# Reshaping an antibody against the KH-like domain of Der

The starting design is an antibody Fv that sits across a largely helical face of its target, the KH-like domain of the GTPase Der from Acinetobacter baumannii.

Target: LKVSPAKLTQILNDATDQHQPPTVQGRRIKMRYAHMGGQNPPTIVIHGNKVDKTPADYRRYLENVFRKVYKLEGTPVKIEFKTSE

Starting design: VH: EVQLVQSGAEVKKPGSSVKVSCKASGGSISDIATSWVRQAPGQGLEWMGVIAPLFDLTDYAQKFQGRVTITADESTSTAYMELSSLRSEDTAVYYCARGRRGSGSSYFAYWGQGTLVTVSS VL: NFMLTQPHSVSESPGKTVTISCTRSSGSIGSYFVQWYQQRPGSAPTTVIYRNNERPSGVPDRFSGSIDSSSNSASLTISGLKTEDEADYYCQSTGNDITIRVFGGGTKLTVL

Modelled complex:
């Protein structure tokens, strides 16, 4: 799977526009951009504010979005979060 | 500003197909998804499906799965919706609609003028 | 899937305030953006509210949107009603499928 950071970030923006990230301590989790990480399994790294606090159900939502867009049904996709300053 | 211009009204017999076009002008870009929405007389808005060419993604509402085909021609900035096996209850105004770049894809910022399709026996 | 339920009709006098509700059948209303469209007879819909409470350029500030988590609903509020506001109004929202859009059944606003 070869996907540019720009394209991954466009999908991320569409996904968060469809289904807003939850709030944590009164503030909404902000997902800023994405890029590829590891390959076994395909791993997408998402950077943002408070993204390390993302609940499991929202993580699964994002996994399903990327799986649908890249037609990876039956393939595990991993999401890793990296909190920005 | 984007304008969506649709093909003209059609009168069809039951069992036939119709193909409605939607041409974008004034800045059409393939990275913006196009949806089709219909409205039967006196009824509400009903989403039919979408094409997002950048992601090679096409999807349809369950009700229309198997009868609707949505395509796009990026070189002419035109989307198409074809509905087959027409019935009298398919009589409706058919709209194309798009989101706005930079404002999110969840809403329909631009709408075509609508295309009346009449299915009469 | 989910449904969005609106009242069939509402009416109010010019100069007054009306609120149109949009109740979501499953999933939290606050998790998905709600849009509102105005449709005059014979015309295509136009957006009056997006992302719950944002107004497109050209929409007067007397149109506002809000979310109520306790009733799992969104509301369109129109203050200072004018006769030109008489139209059908539709809410619209999304779900966990990135492609799917759902409209409410629509509300006919009459300005008496």
């Amino acid at each position: 799977l070869k996907v540019s950071p720009a394209k991954l970030t466009q999908i991320l923006n569409d996904a968060t526009d469809q289904h807003q990230p939850p709030t944590v301590q009164g503030r909404r989790i902000k997902m800023r951009y994405a890029h590829m990480g590891g390959q076994n399994p395909p791993t997408i790294v998402i950077h943002g504010n408070k993204v390390d606090k993302t609940p499991a159900d929202y993580r699964r939502y994002l996994e399903n979005v990327f799986r649908k867009v890249y037609k990876l049904e039956g393939t595990p996709v991993k999401i890793e979060f990296k909190t920005s300053e | 500003e984007v304008q969506l211009v649709q093909s003209g009204a059609e009168v069809k017999k039951p069992g036939s197909s119709v193909k409605v076009s939607c041409k974008a002008s004034g800045g059409s870009i393939s990275d913006i998804a196009t949806s089709w929405v219909r409205q039967a007389p006196g009824q509400g808005l009903e989403w039919m499906g979408v094409i997002a060419p950048l992601f090679d993604l096409t999807d349809y509402a369950q009700k229309f799965q198997g009868r609707v085909t949505i395509t796009a021609d990026e070189s002419t900035s035109t989307a198409y919706m074809e509905l087959s096996s027409l019935r009298s209850e398919d009589t409706a105004v058919y709209y194309c609609a798009r989101g706005r770049r930079g404002s999110g894809s969840s809403y329909f910022a631009y709408w075509g003028q609508g295309t009346l399709v009449t299915v009469s026996s | 899937n989910f449904m969005l339920t609106q009242p069939h009709s509402v009416s109010e006098s010019p100069g007054k305030t009306v609120t149109i509700s949009c109740t979501r059948s499953s999933g939290s209303i606050g998790s998905y953006f709600v849009q509102w469209y105005q449709q005059r007879p014979g015309s295509a819909p136009t957006t009056v509210i997006y992302r719950n409470n944002e107004r497109p350029s050209g929409v007067p500030d007397r149109f506002s949107g809000s979310i109520d988590s306790s009733s799992n609903s969104a509301s369109l509020t129109i203050s200072g009603l004018k006769t030109e506001d008489e139209a059908d109004y539709y809410c619209q929202s999304t779900g966990n499928d990135i492609t799917i859009r759902v409209f409410g059944g629509g509300t006919k606003l009459t300005v008496l």

Numbering runs sequentially along each chain. Antibody residues carry HC (heavy chain) or LC (light chain), and unprefixed residues belong to the target. All structures and outcomes here are computational predictions, not measurements.

At the centre, HC Ser106 and LC Arg51 hold the target's Asp17, while CDR-L3 surrounds Gln18. CDR-L1 follows the loop at His19 and Gln20. CDR-H2 rests HC Phe55 against Ile11 and Val69 and forms salt bridges with Lys68 and Lys71. Each new design is compared with its parent, the best design so far.

## 1. LC Ser31Leu + LC Tyr32Asn

Is this variant predicted to bind the target more strongly? No, it is predicted to bind more weakly. LC Leu31 keeps the backbone hydrogen bonds, but LC Asn32 trades aromatic contact with His19 for a bond to the Gln18 backbone. Nearby, LC Asn96 lets go of His19 and Tyr61, which may add to the cost.

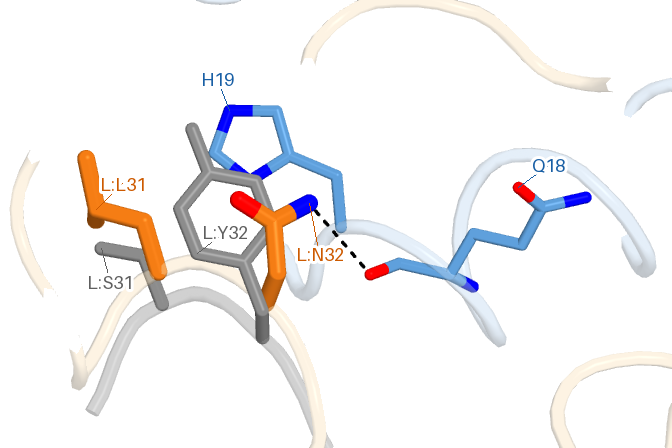
LC Ser31Leu + LC Tyr32Asn beside Gln18 and His19, with old side chains gray, new ones orange and target residues blue. Here and below, any dashes link polar atoms that lie close in one sampled model; the discussion ignores those that don't recur across predictions.

## 2. HC Ser106Tyr + LC Tyr32Leu + LC Arg101Asp

What do these substitutions do to predicted affinity? They reduce it sharply, leaving no reliable bound structure. In the parent, HC Ser106 hydrogen-bonds to Asp17, LC Tyr32 leans on His19, and LC Arg101 bonds to Gln18. Added bulk and a reversed charge could both upset this polar centre.

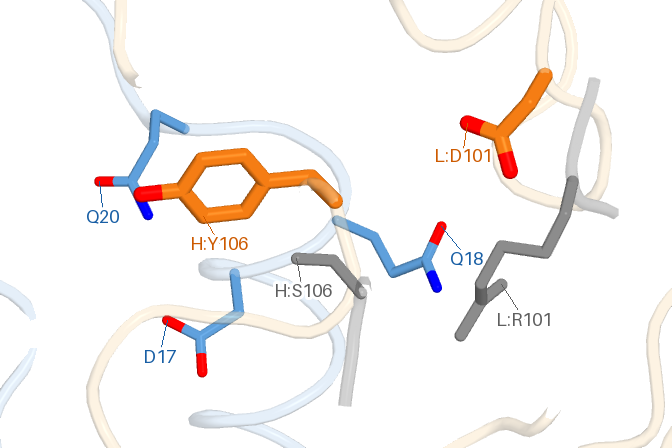
HC Ser106Tyr and LC Arg101Asp with target Asp17, Gln18 and Gln20.

## 3. HC Gly104Ile + LC Ile98Thr

Is this pair deleterious to predicted binding? Yes. HC Ile104 gains contact with Ile11, Asp14 and Val69. However, the smaller, more polar LC Thr98 gives up Asp14, Ala15 and Val65, lying against Gln18 and Tyr61, and CDR-H3 loses backbone bonds to Asp17. Those losses may outweigh the gain.

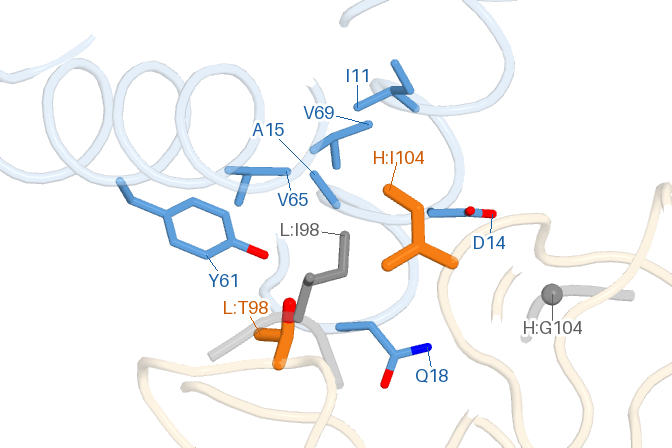
LC Ile98Thr and HC Gly104Ile among target Ile11, Asp14, Ala15, Gln18, Tyr61, Val65 and Val69.

## 4. LC Gly95Gln

Is LC Gly95Gln predicted to strengthen binding? No, it weakens it greatly, and the antibody cannot be placed with confidence. The glycine only grazes Gln18, so lost contacts explain little. CDR-L3 may need glycine's small size or backbone freedom to hold its shape.

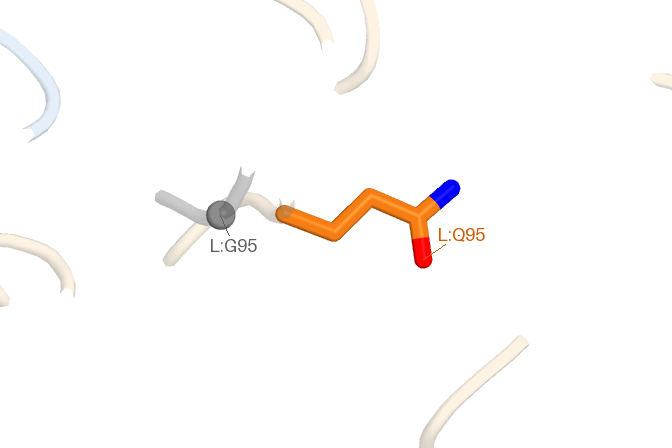
A close view of LC Gly95Gln.

## 5. HC Gly104His

What does HC Gly104His do to computed affinity? It raises it. The contacts do not show why: this CDR-H3 histidine only brushes Asp17, as glycine does, and HC Asp56 loses its salt bridge to Lys71. This design replaces the starting one as the parent.

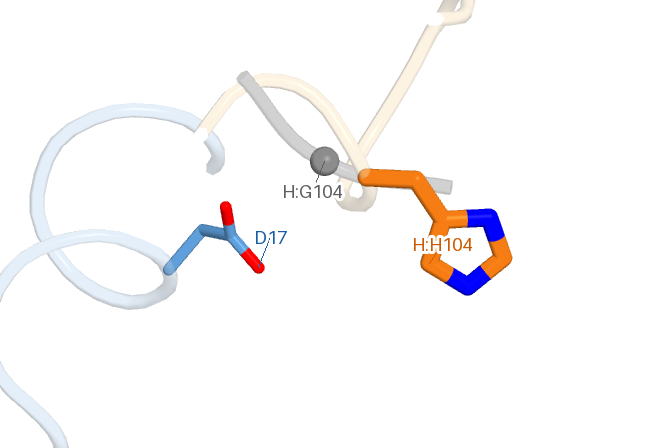
HC Gly104His near target Asp17.

## 6. LC Ser31Gly

Does LC Ser31Gly harm predicted binding? No, it is about neutral, and the parent stays. Glycine keeps the backbone bond to His19, which needs no side chain, but loses the one to Gln20. New contact between HC His104 and Asn13 may offset the losses.

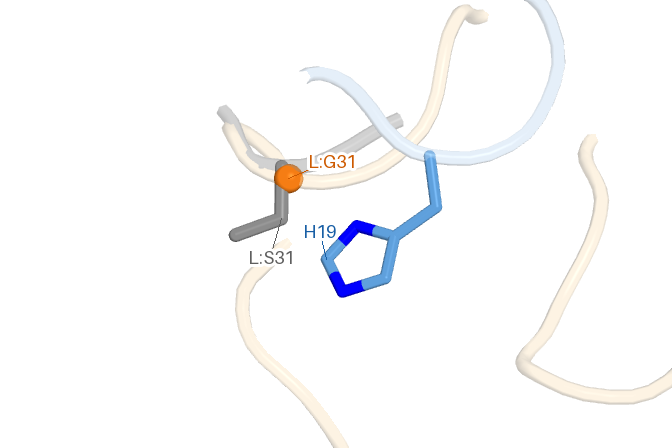
LC Ser31Gly beside target His19.

## 7. HC Leu57Phe + LC Asp97Gln + LC Arg101Asn

Is this design expected to bind more strongly? No, far more weakly, with no dependable placement on the target. In the parent, HC Leu57 touches Lys68, LC Asp97 pairs with that lysine's charge, and LC Arg101 bonds to Gln18. Removing the acid and shortening the arginine could loosen both sites, though no single cause is isolated.

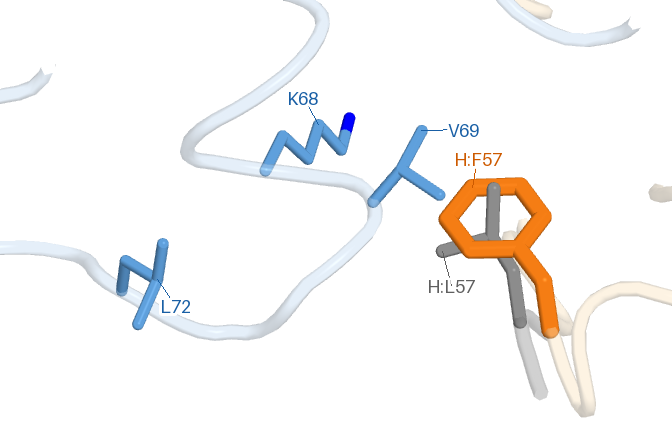
HC Leu57Phe with target Lys68, Val69 and Leu72.

## 8. HC His104Leu + LC Phe33Tyr + LC Asn96Asp

How does predicted affinity respond to this combination? It rises. HC Leu104 settles against Asp14, and its backbone bonds to Asp14 and Gln18. LC Tyr33 keeps the ring against Asp17 and Gln20 and adds a hydrogen bond to Gln20, plausibly through its hydroxyl. LC Asp96 stays against Tyr61 and bonds to His19. Any of these could contribute, and all three pass into the new parent.

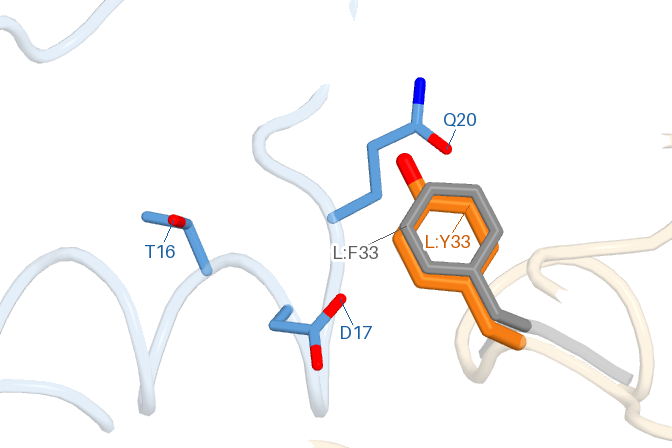
LC Phe33Tyr with target Thr16, Asp17 and Gln20.

## 9. LC Thr99Glu

Is LC Thr99Glu deleterious to modelled binding? Yes, it is. Threonine's hydrogen bond to Lys68 becomes a salt bridge, which looks attractive on paper. But Lys68 already pairs with HC Asp59, so another acid may bring repulsion and a cost for shedding water with little in return.

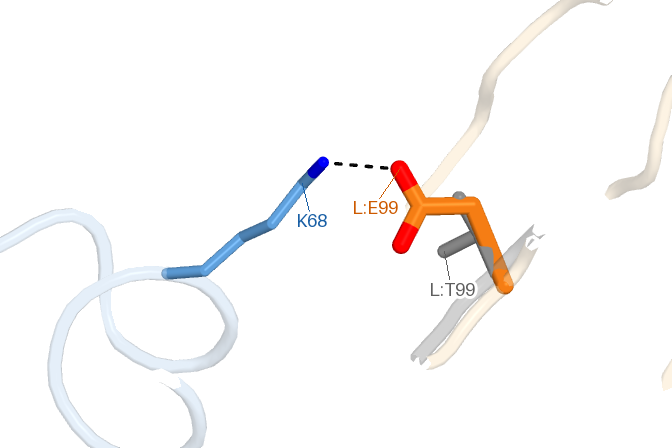
LC Thr99Glu beside target Lys68.

## 10. HC Asp59Ile + LC Tyr33His

Is this pair predicted to tighten binding? No, it weakens it. The uncharged HC Ile59 cannot keep the salt bridge to Lys68. LC His33 bonds to the target backbone at Asp17 and Gln18 but loses tyrosine's ring contacts, and HC Ser106 releases Asp17. Either substitution could be responsible.

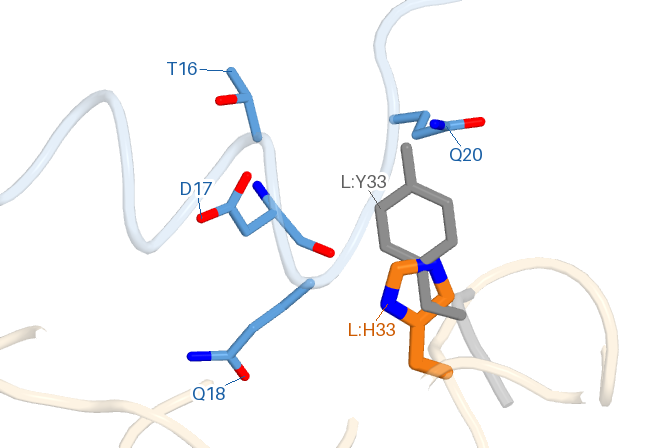
LC Tyr33His with target Thr16, Asp17, Gln18 and Gln20.

## 11. HC Leu104Tyr

What does HC Leu104Tyr do to predicted affinity? It leaves it about the same, so leucine stays. Tyrosine makes the same backbone bonds to Asp14 and Gln18 and also rests against Asp14. This suggests that the larger ring adds little once the backbone is in place.

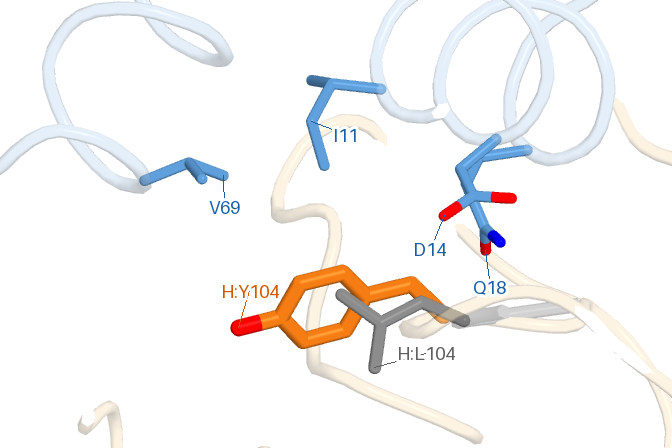
HC Leu104Tyr among target Ile11, Asp14, Gln18 and Val69.

## 12. HC Leu57Met + HC Ser105Arg + LC Thr94Gln

Do these substitutions hurt computed binding? Yes, they do. HC Met57 reaches Lys68 and Val69, HC Arg105 bonds to the Asn13 backbone and forms a salt bridge with Asp14, and LC Gln94 preserves the Gln18 contacts. HC Ser106 fits less closely against Asp17, but otherwise the contacts leave the decline unexplained.

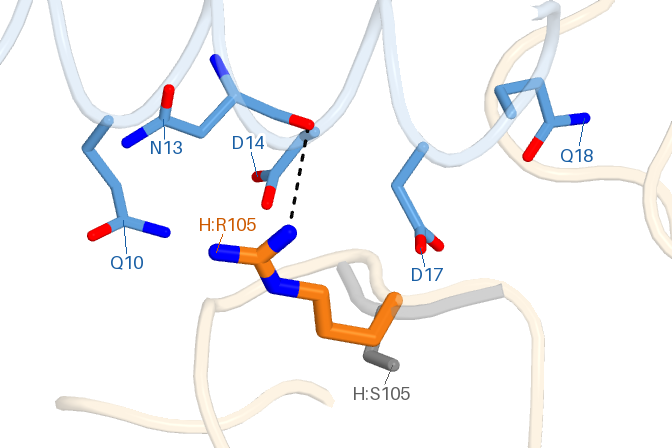
HC Ser105Arg with target Gln10, Asn13, Asp14, Asp17 and Gln18.

## 13. LC Asp96Leu

Is the LC Asp96Leu variant predicted to bind more strongly? No, more weakly. Leucine still lies against Tyr61 but has no polar group to bond with His19. CDR-H3 also loses backbone bonds to Asp14 and Asp17. A small polar side chain seems better suited to this CDR-L3 position.

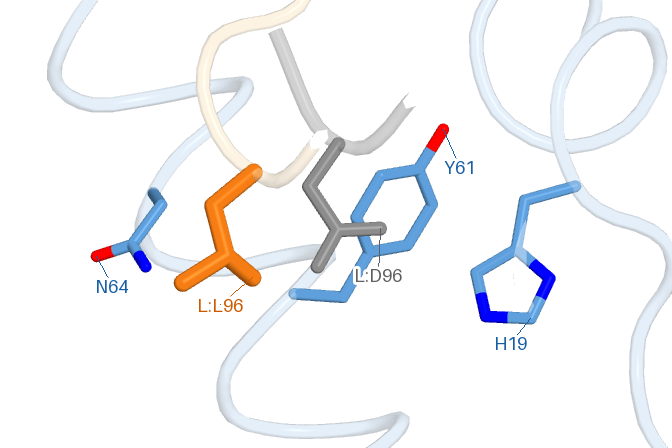
LC Asp96Leu near target His19, Tyr61 and Asn64.

## 14. HC Gly102Arg + LC Ser31Gly

What happens to predicted affinity with this pair? It goes up, and both substitutions enter the parent. HC Arg102 only skims Asn13 and Asp14, while LC Gly31 keeps the Gln20 backbone bond and adds one to His19. Arginine's charge might suit the acidic helix, but its effect is not isolated: the neutral result for LC Ser31Gly in design 6 comes from a different parent.

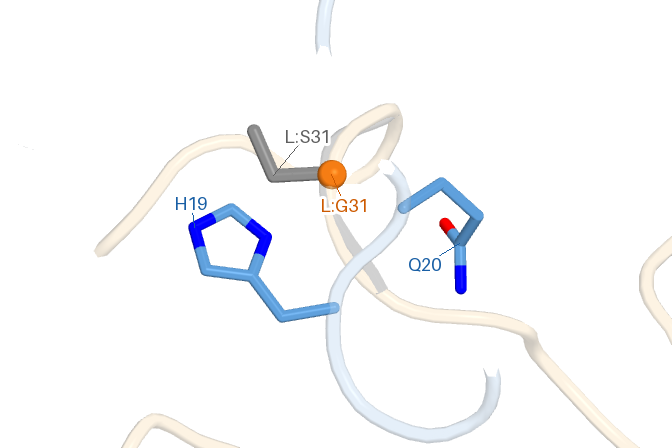
LC Ser31Gly beside target His19 and Gln20.

## 15. HC Arg102Gly + LC Tyr33Arg + LC Thr99Ser

Is this set deleterious to predicted binding? No, it is roughly neutral, and the parent is kept. LC Arg33 forms a salt bridge with Asp17 and stretches along Gln18 and Gln20. Meanwhile, LC Ser99 loses the Lys68 hydrogen bond, HC Ser106 loosens on Asp17, and HC Gly102 remains peripheral. Gains and losses may cancel.

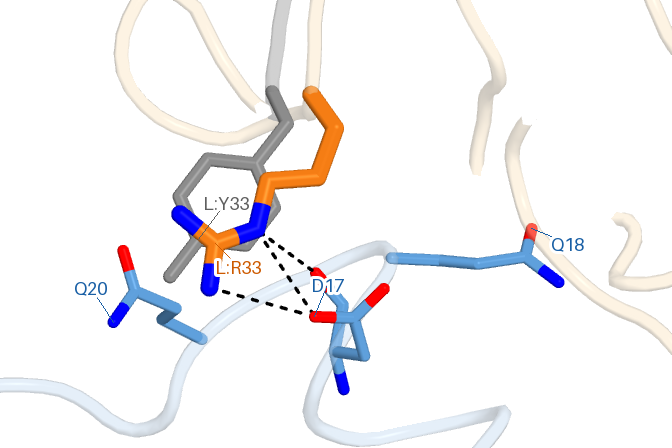
LC Tyr33Arg with target Asp17, Gln18 and Gln20.

## 16. HC Phe55Val + LC Tyr33Leu + LC Arg51Asn

Is stronger binding predicted for this design? No, the prediction is weaker binding. HC Val55 keeps Ile11 but falls short of Gln10 and Val69. Asp17 loses its salt bridge from LC Arg51, its cover from LC Tyr33 and its bonds from HC Ser106. Stripping partners from that aspartate is a plausible cause.

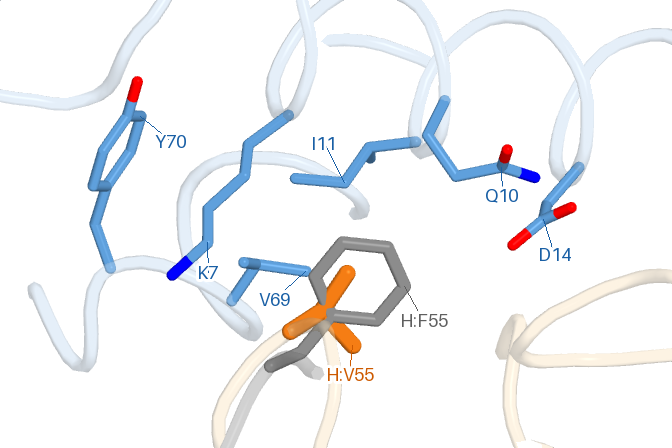
HC Phe55Val among target Lys7, Gln10, Ile11, Asp14, Val69 and Tyr70.

## 17. HC Phe55Leu + HC Arg102Asn + LC Ile98Met

What does this combination do to modelled affinity? It raises it slightly. The short amide of HC Asn102 suits hydrogen bonding, and the residue now engages Asp14 and the Asn13 backbone. The flexible LC Met98 keeps Asp14 and Val65, exchanging Ala15 and Gln18 for Val69. HC Leu55 makes lighter contact than phenylalanine. The credit cannot be divided, and all three carry forward.

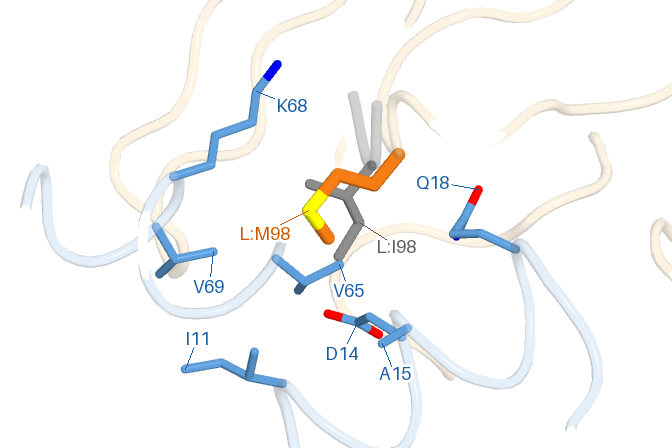
LC Ile98Met among target Ile11, Asp14, Ala15, Gln18, Val65, Lys68 and Val69.

## 18. HC Leu57His + HC Ser103His + LC Tyr33His

Are these histidines deleterious to predicted binding? Yes, severely, and no trustworthy complex emerges. In the parent, HC Ser103 bonds to Gln10 and Asp14, where a ring may not fit. HC Leu57 against Lys68 and LC Tyr33 against Asp17 and Gln20 are replaced too, so the cause remains open.

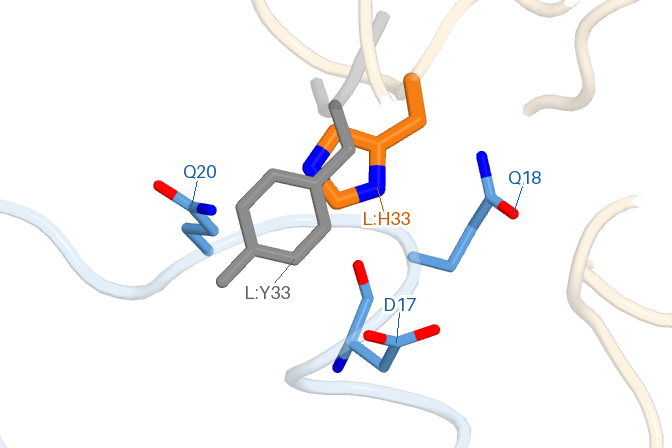
LC Tyr33His near target Asp17, Gln18 and Gln20.

## 19. LC Gly30Thr

Is the LC Gly30Thr variant predicted to bind more strongly? No, it appears comparable, and the parent stays. Both residues make only glancing contact with Gln20 and Arg28, suggesting that this edge of CDR-L1 has room for a small side chain but little use for it.

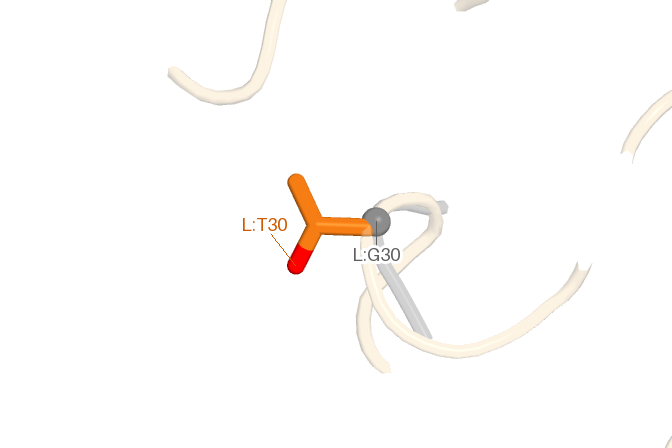
A close view of LC Gly30Thr.

## The resulting antibody

Design 17 is the best overall, with a confidently modelled interface and far better predicted binding than the start. Relative to the starting design, it carries HC Phe55Leu + HC Gly102Asn + HC Gly104Leu + LC Ser31Gly + LC Phe33Tyr + LC Asn96Asp + LC Ile98Met.

Final design: VH: EVQLVQSGAEVKKPGSSVKVSCKASGGSISDIATSWVRQAPGQGLEWMGVIAPLLDLTDYAQKFQGRVTITADESTSTAYMELSSLRSEDTAVYYCARGRRNSLSSYFAYWGQGTLVTVSS VL: NFMLTQPHSVSESPGKTVTISCTRSSGSIGGYYVQWYQQRPGSAPTTVIYRNNERPSGVPDRFSGSIDSSSNSASLTISGLKTEDEADYYCQSTGDDMTIRVFGGGTKLTVL

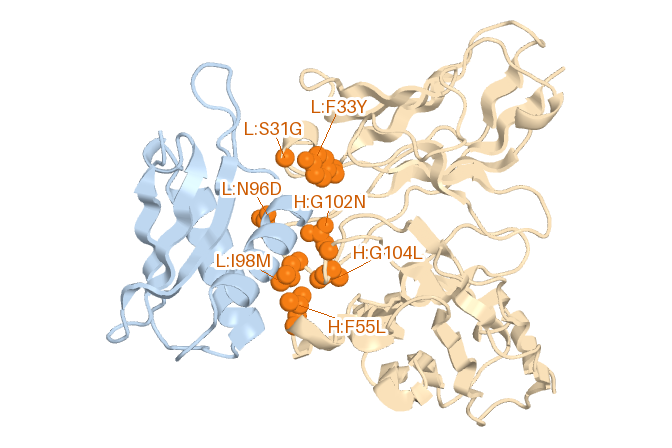
The final complex, with the target pale blue, the antibody pale orange and side chains that differ from the start as orange spheres.

## What this target wants from a binder

The predictions favor a close polar fit around Asp14, Asp17 and Gln18. Small polar residues, HC Asn102, HC Ser103 and HC Ser106, line that helix. LC Arg51 supplies a positive charge for Asp17, and LC Thr94 and LC Arg101 bond to Gln18. At HC 104, leucine and tyrosine serve about equally, both bonding through the backbone.

Around that centre, the favored designs have tyrosines at LC 32 and LC 33, though arginine is tolerated at the latter in one combination. They keep a small residue at LC 31, a polar one at LC 96, a hydrophobic one at LC 98 facing Val65, and acids at HC 56 and HC 59 for Lys71 and Lys68.

Single substitutions argue against glutamine in place of LC Gly95, leucine at LC 96 and an extra acid at LC 99. Combined substitutions warn, less specifically, against replacing LC Arg51 or LC Arg101, putting histidine at LC 33, or putting rings at HC 103 and HC 106. A new salt bridge does not guarantee a predicted gain, and the predictions generally favor keeping the existing partners of Asp17 and Gln18.